# Fitting a nanobody to the strands and helix of a DUF4265 protein

This site asks a binder to satisfy exposed backbone groups while covering small hydrophobic residues interspersed with charged ones. The target is a DUF4265 domain-containing protein from Corynebacterium nuruki, and the binder is a nanobody. All structures and binding outcomes here are computer predictions rather than measurements.

Target sequence: MQNSGHDSTATTVTVPVDGIPGVGSETLAASCLGGARFVVRSVPCAATDVALGDIVECVTVDGRPHLDRVLVRGGGSTLRIAVEDDDPLVYRRIVEGLTAAGCAVEAVGARMLAVGVPADAPREGLDLLVDQWREGGSVLVAPGYTHPGTTGK

Starting nanobody: QVQLQESGGGLEQPGGSLRLSCATSGVIVSDANVGWYRQAPGKQRELVATFLRPGSALYADFVEGRFTISRDNAKNTVYLQMNGLRPEDTAVYYCHAKRGSVYDPESRHYWGQGTQVTVSS

A model of the two together, with the target as the first chain:
């Protein structure tokens, strides 16, 4: 019986992480566009300079793509949400609320959500919802990449 | 009952390669943060690499692209491919798991017994 000699590594890109002691990089799911260009297909939970949907250019390090620069912003932002409430109904309502607002929600370990906020998210309503959870003590919120600039609003 | 069993350590030359394995039971590797820490003599235990979720991992800054974490869900096993080994990589390497239940606030950290990696000059 013959094993393939090739590990099936998923398409991923490695991006740098700044500001977390001891952590240097994070891998993200990605789709290859050809050449050294990739679309980010998962929500960064540690990196703060790249978001789901961004197009990146990479260099090869030890046979794997590593972020060199972001070529095109997809318009998405990232929130990192630690769920502090032990009630499983609260956790479910948070995930459902974020999903209903159009966010990509990815569970990270036991208590963390990496949240991709699309460019067209209803931001006023989403921000109010997140603020309610934060003020109620259900979550702690840290931004990841924050896409600049809704117009003057 | 969670059990973690490391294997694959040994003696290697600088620039060489090793592949560590962590066979797990009592936890599903796709549902938990499973990864690798190391402890060199006289130093504190430090992160090497860990899965956060399918398709996503964190790496320590000292890894510098030389190590790759991977998993085989069918075998419930996590691997660490270590390339470009350096003498400073000499340490006991521990498999680590944290259960993914958000509803259990007590720290449920599980550690293997460790496997020695030695890189000579």
């Amino acid at each position: 019986m013959q094993n393939s000699g090739h590990d099936s590594t998923a398409t991923t890109v490695t991006v740098p992480v700044d500001g977390i002691p001891g952590v240097g990089s994070e891998t993200l799911a990605a789709s290859c566009l050809g050449g050294a260009r990739f679309v980010v297909r998962s929500v960064p939970c540690a990196a703060t300079d790249v978001a789901l949907g961004d197009i990146v250019e990479c260099v090869t390090v030890d046979g794997r793509p590593h972020l060199d620069r972001v070529l095109v912003r997809g318009g998405g932002s990232t929130l990192r949400i630690a769920v502090e409430d032990d009630d499983p109904l609260v956790y479910r309502r948070i995930v459902e609320g974020l999903t209903a607002a159009g966010c990509a929600v990815e569970a990270v370990g036991a208590r963390m959500l990496a949240v991709g906020v699309p460019a067209d998210a209803p931001r006023e309503g989403l921000d109010l919802l997140v603020d309610q959870w934060r003020e109620g003590g259900s979550v702690l919120v840290a931004p990841g990449y924050t896409h600049p600039g809704t117009t003057g609003k | 009952q969670v059990q973690l069993q490391e294997s694959g350590g040994g003696l290697e030359q600088p620039g060489g390669s090793l592949r560590l394995s962590c066979a797990t039971s009592g936890v599903i590797v796709s549902d938990a943060n499973v990864g690798w820490y190391r402890q060199a003599p006289g130093k504190q235990r430090e992160l090497v690499a860990t899965f956060l979720r399918p398709g996503s991992a964190l790496y320590a800054d000292f890894v510098e692209g030389r190590f790759t974490i991977s998993r085989d869900n069918a075998k419930n096993t996590v691997y660490l491919q270590m390339n470009g080994l350096r003498p400073e990589d000499t340490a006991v390497y521990y498999c680590h798991a944290k259960r993914g239940s958000v509803y259990d606030p007590e720290s449920r950290h599980y550690w293997g017994q460790g496997t020695q990696v030695t890189v000579s000059s």

Numbering runs sequentially along each chain, without an antibody scheme. Initially, the binder's CDR2 pairs with the target's G24–T27 strand, while CDR3 reaches target Y91, A110 and R111. Each step mutates the incumbent, the best design so far.

## CDR1 and its neighbouring loops

Step 1 combines N33G in CDR1 with S101F in CDR3. The original residues only graze target G109 and A110, respectively. The variant is predicted to bind less avidly than the incumbent. G33 makes no lasting contact, and F101 merely brushes target A107–G109, so the ring probably adds bulk with little burial. Either mutation could be responsible.

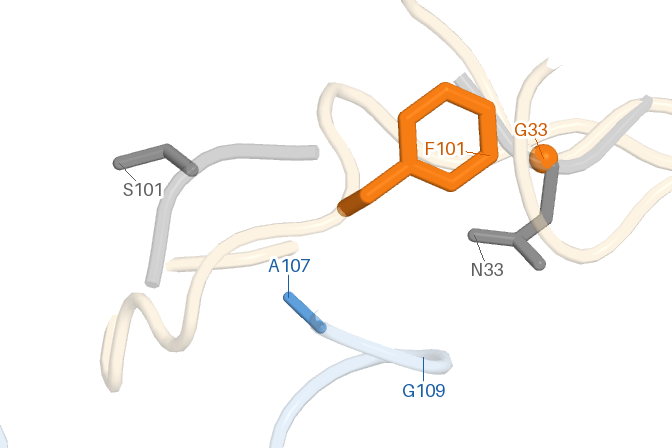
S101F and N33G near target A107 and G109, with the old binder overlaid on the new pose (old side chains gray, new orange, target blue). Only one of the repeated predictions is pictured each time, with dashes for its possible hydrogen bonds; the text counts only contacts that most of the models share.

Step 2 pairs N33H with L58Y, replacing the asparagine near target G109 and a CDR2 leucine resting against target V23 and E26. The model suggests much lower affinity. It cannot place the variant reliably, so there are no new contacts to interpret.

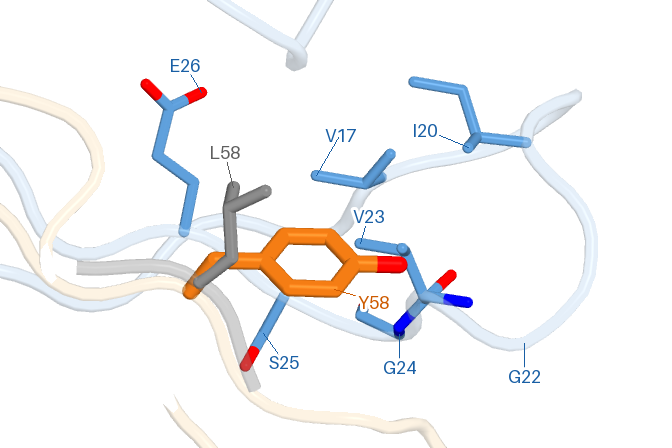
L58Y overlaid on the earlier pose, beside target V23, S25 and E26.

## The CDR3 flanks and the CDR2 turn

Step 3 makes G100V and R108P in CDR3. The glycine skims target G109 and A110, and the arginine has no regular partner. Next to the incumbent, this variant is predicted to bind better, and both mutations carry forward. V100 lightly touches target A107 and G109, while P108 stays off the target. Binder K98 now meets target A110, and binder V102 trades target Y91 for V95 and V105. Both substitutions restrict the backbone, which may favor this loop arrangement.

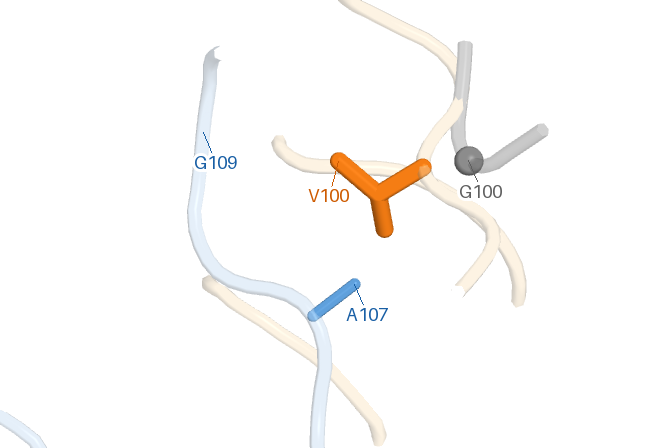
G100V beside target A107 and G109, with the old binder overlaid on the new pose.

Step 4 tries R53K and Y103K, at positions that now only brush target A107 and Y91, respectively. With the incumbent as baseline, predicted affinity holds about level, and neither is kept. K53 grazes target E106, and K103 finds no partner, suggesting that both positions are peripheral.

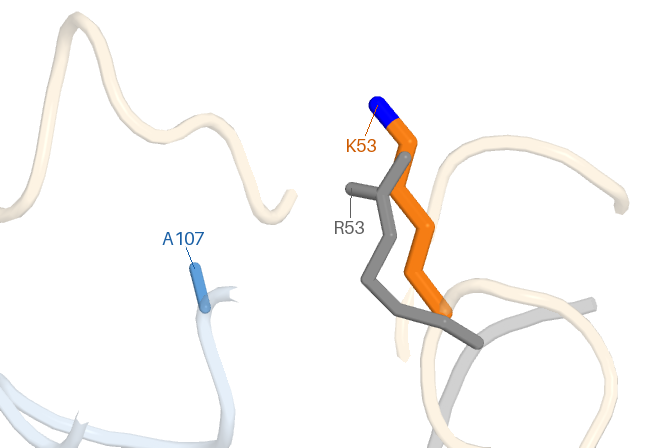
R53K near target A107.

Step 5 brings F51V, S56R, Y59H and P105N. Binder F51 has no persistent contact, S56 hydrogen-bonds to target T27's backbone, and P105 lies against target Y91 and R111. Binder Y59 covers target T27 and pairs through its backbone with target G24 and S25. Predicted affinity goes down sharply. R56 gains a salt bridge to target E106, but H59 no longer covers T27, and binder A57 loses a hydrogen bond there. The new ion pair apparently cannot offset the combined changes.

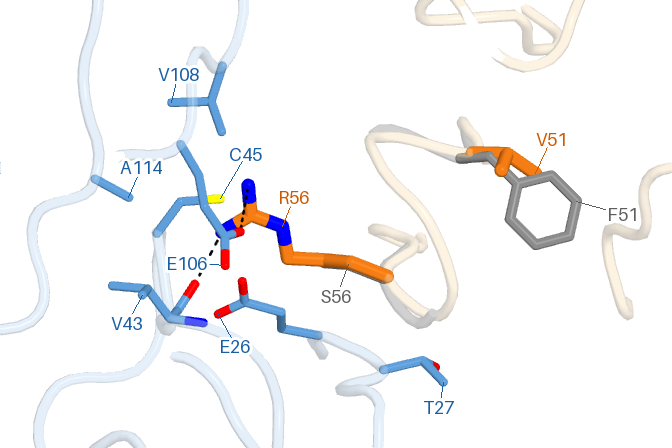
S56R and F51V, with target T27, V43, C45 and E106.

Step 6 is K98N alone, replacing the CDR3 lysine that leans on target A110. The variant is expected to bind more avidly and becomes the incumbent. N98 only skims target G109 and A110, but binder N33 gains a hydrogen bond to target V108's backbone. Binder V100 also settles against target A107, and P54 against target E106. A shorter, neutral side chain may let its neighbours approach more closely.

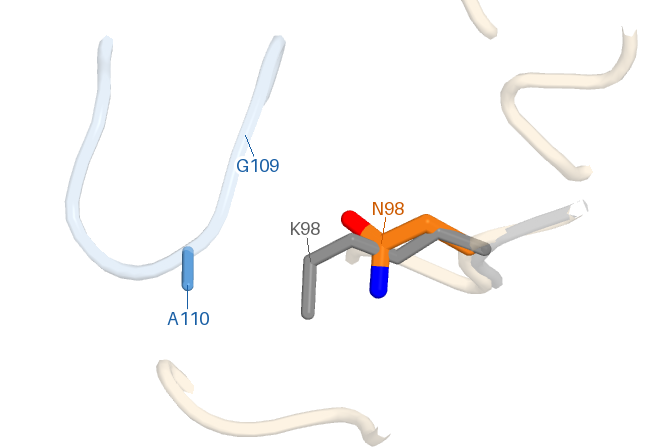
K98N beside target G109 and A110.

Step 7 combines S101R and H109E. Binder S101 now hydrogen-bonds through its backbone to target Y91, whereas H109 has no regular contact. The model suggests lower affinity than before. Neither new residue engages the target, and binder V102 loses target V105 and E106. A long, charged residue at 101 may unsettle the loop, although its effect is not isolated.

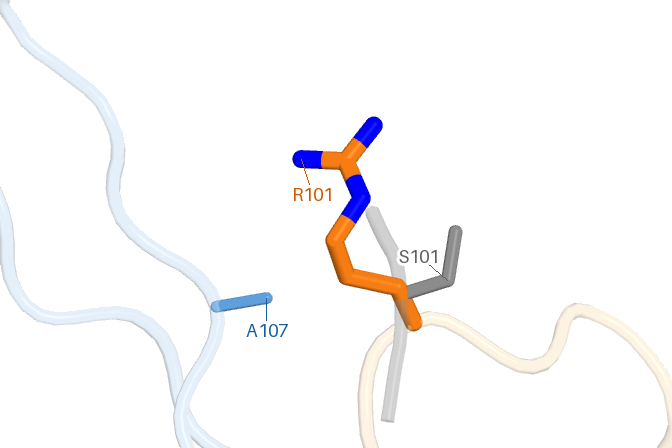
S101R near target A107.

## The CDR2 strand and position 100

Step 8 tests L52K, where the CDR2 leucine touches target C45. Next to the incumbent, the variant is predicted to bind about equally well and is set aside. K52 hydrogen-bonds to target V108's backbone as binder N33 lets go of it, while binder L58 picks up target C45. This looks like an even exchange.

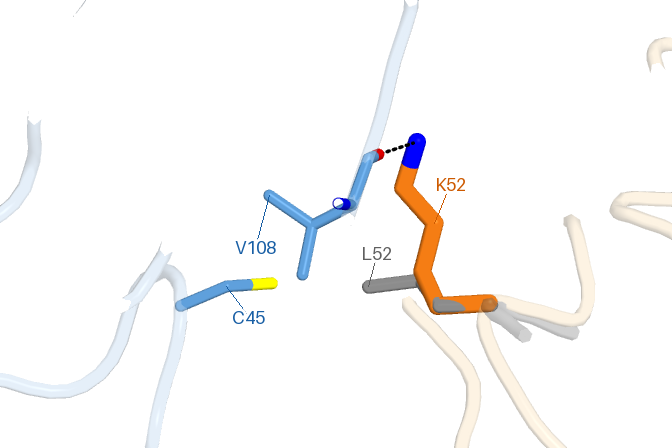
L52K with target C45 and V108.

Step 9 changes CDR2 with P54F, S56H, L58I and Y59A. Binder P54 touches target E106, S56 skims the target around T27 and C45, L58 meets target V23 and E26, and Y59 covers target T27. Against this baseline, the set lowers predicted affinity greatly. H56 gains a hydrogen bond to target E26, but F54 leaves target E106 and I58 loses target V23. A59 retains the backbone pairing without covering T27, and binder A57 again loses a hydrogen bond. Strand pairing probably needs side-chain support.

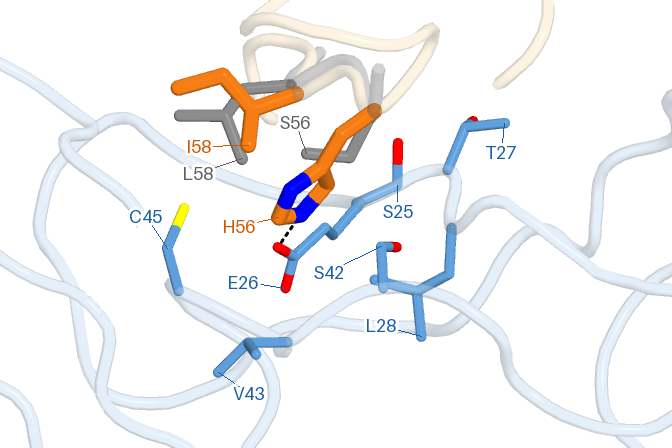
S56H and L58I, with target E26, T27, L28 and C45.

Step 10 is V100W, enlarging the CDR3 valine that sits against target A107 and G109. Predicted affinity goes down. The tryptophan keeps A107 but loses G109, and binder P54 parts from target E106. Alanine and glycine present a shallow surface, which plausibly suits a compact side chain better than an indole.

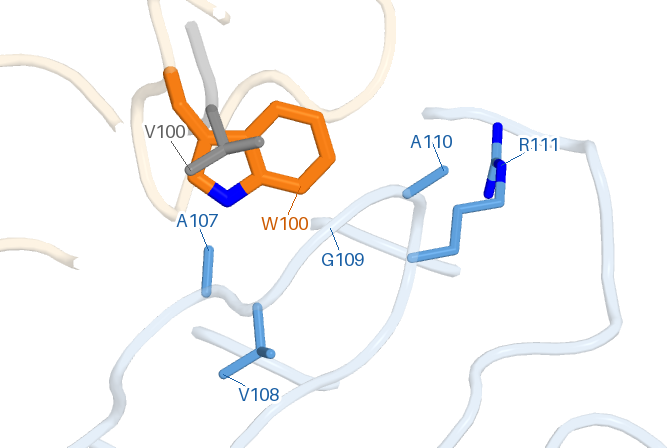
V100W beside target A107–R111.

Step 11 combines P54F, S56T, Y59G and Y103S. Binder P54 and Y59 rest on target E106 and T27, respectively, while S56 skims the T27 region and Y103 grazes target R92. The variant is predicted to bind less avidly. T56 reaches target L28, but F54 and S103 have no partners. G59 preserves backbone pairing, yet T27 loses its cover and a hydrogen bond from binder A57. Every replacement of Y59 shows this pattern, implicating the tyrosine, though position 56 always changes alongside it.

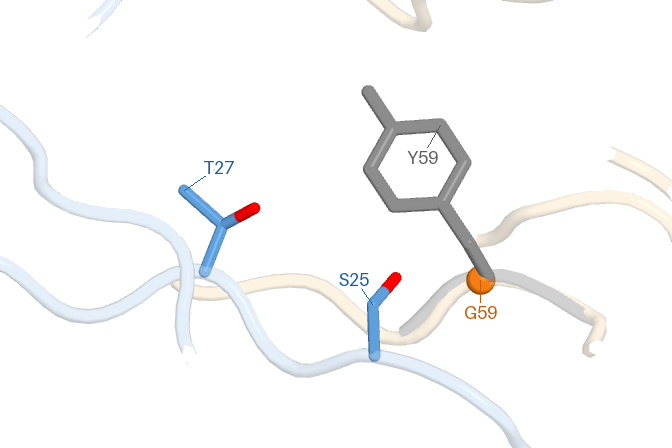
Y59G beside target S25 and T27.

## The helix-facing loop and the middle of CDR2

Step 12 reverses a CDR3 charge with D104R, where the aspartate just reaches target Y91. The model suggests that affinity stays about where it was, so the incumbent stands. R104 makes no sustained contact, which may explain the tolerance. Binder N33's hydrogen bond disappears, so that bond seems dispensable.

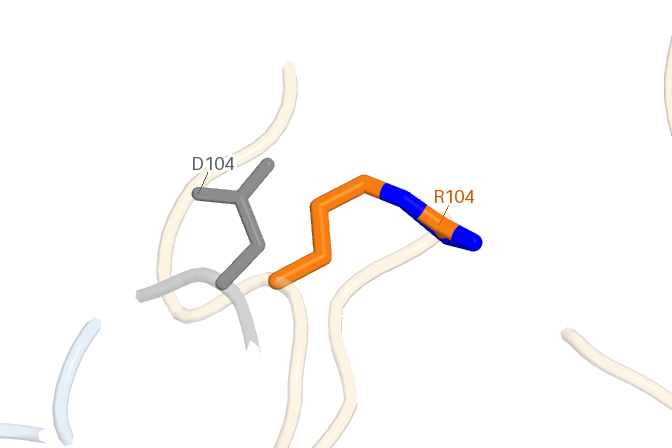
D104R, with no target residue close enough to draw.

Step 13 tries P105I. The binder proline lies against target Y91 and R111 and forms a backbone hydrogen bond with the latter. Next to the incumbent, predicted binding is about equal, and proline stays. I105 extends to target D86 and P88, but binder E106 loses its salt bridge to target R111. The gains and losses may cancel.

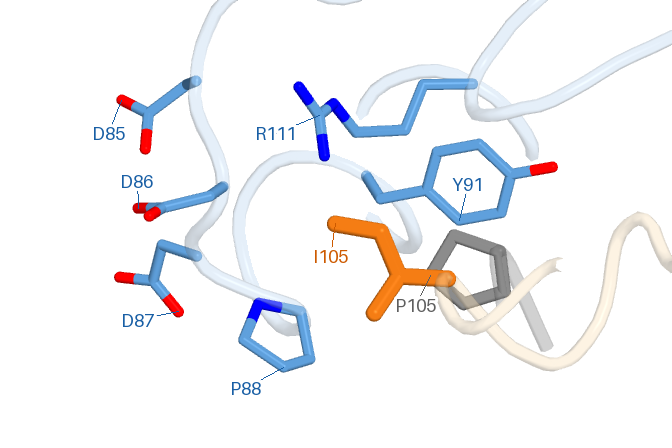
P105I with target D86, P88, Y91 and R111.

Step 14 pairs L52K with P105A, replacing the leucine at target C45 and the proline at target Y91 and R111. Predicted affinity remains at baseline, and the pair is dropped. K52 again bonds to target V108's backbone, A105 preserves the proline's contacts, and binder R53 forms a salt bridge with target E106. The proline ring appears unnecessary, and the salt bridge brings no evident net benefit.

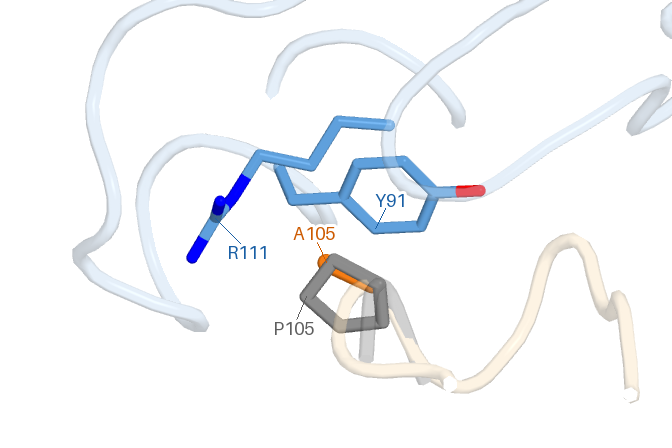
P105A beside target Y91 and R111.

Step 15 is L58F alone, at the CDR2 leucine against target V23 and E26. Predicted affinity goes down steeply. F58 keeps both partners and adds target C45 and A46, while binder N33 loses its hydrogen bond. That bond also vanishes in neutral variants, so the contacts do not explain the drop. Tyrosine and isoleucine appear here only in poorly faring combinations, consistent with a preference for leucine's shape.

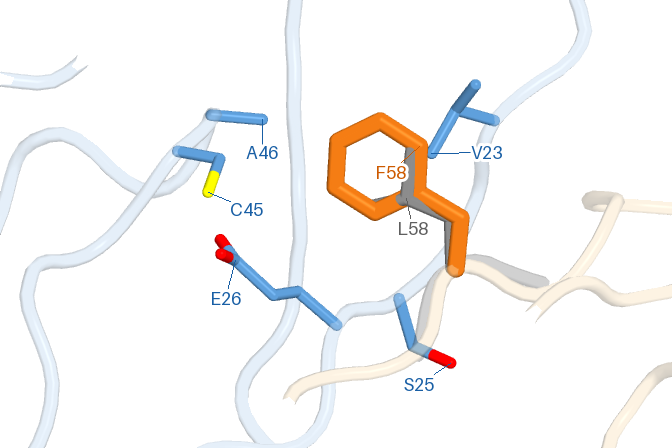
L58F with target V23, E26, C45 and A46.

Step 16 makes R99L, V102I, P105A and H109E in CDR3. Binder R99 and H109 lack regular partners, V102 lies along target V105–A107, and P105 meets target Y91 and R111. The variant is predicted to bind more avidly, and all four mutations are kept. L99 and E109 remain off the target, while A105 keeps both partners without the backbone bond. I102 adds target V95, plausibly bridging helix and strand with its extra carbon. However, valine also reaches V95 in several rejected variants, and no mutation here can take sole credit.

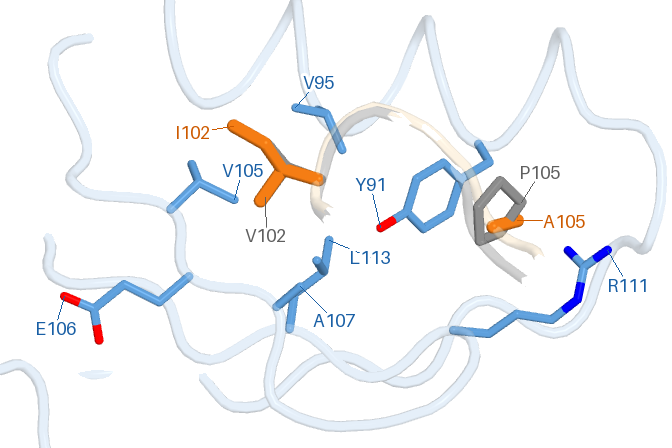
V102I and P105A, with target Y91, V95, V105, A107 and R111.

## What this target wants

The best design carries K98N, R99L, G100V, V102I, P105A, R108P and H109E, all in CDR3. It is predicted to bind far better than the start, with a confidently modelled interface.

Final nanobody: QVQLQESGGGLEQPGGSLRLSCATSGVIVSDANVGWYRQAPGKQRELVATFLRPGSALYADFVEGRFTISRDNAKNTVYLQMNGLRPEDTAVYYCHANLVSIYDAESPEYWGQGTQVTVSS

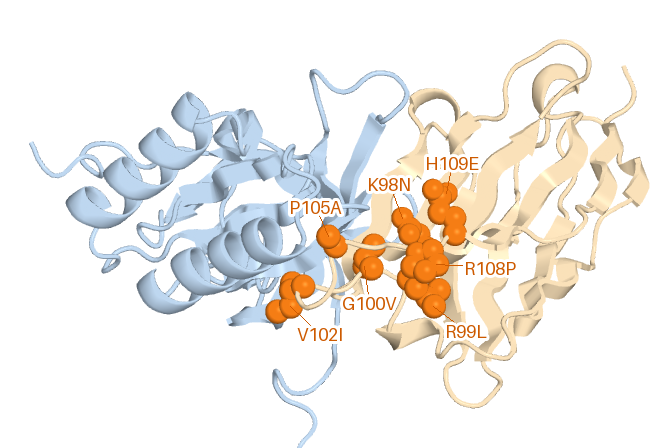
The final complex, with the target pale blue, the binder pale orange and mutated side chains as orange spheres.

The predictions favor preserving the backbone pairing of binder A57, Y59 and D61 with target T27, G24/S25 and G22. They favor leucine at binder 58 beside target E26 and, less certainly, tyrosine at 59 over target T27.

In CDR3, they favor asparagine over lysine at 98, a compact valine at 100 against target A107 and G109, and an aliphatic residue at 102 between target V95 and V105. Serine is the safest choice at 101. Binder position 105 accepts proline, alanine or isoleucine against target Y91 and R111, while 52 and 104 tolerate a positive charge.

The models disfavor phenylalanine at binder 58, tryptophan at 100, and combinations that enlarge 101 or replace Y59. Extra contacts and salt bridges are not enough here to predict tighter binding.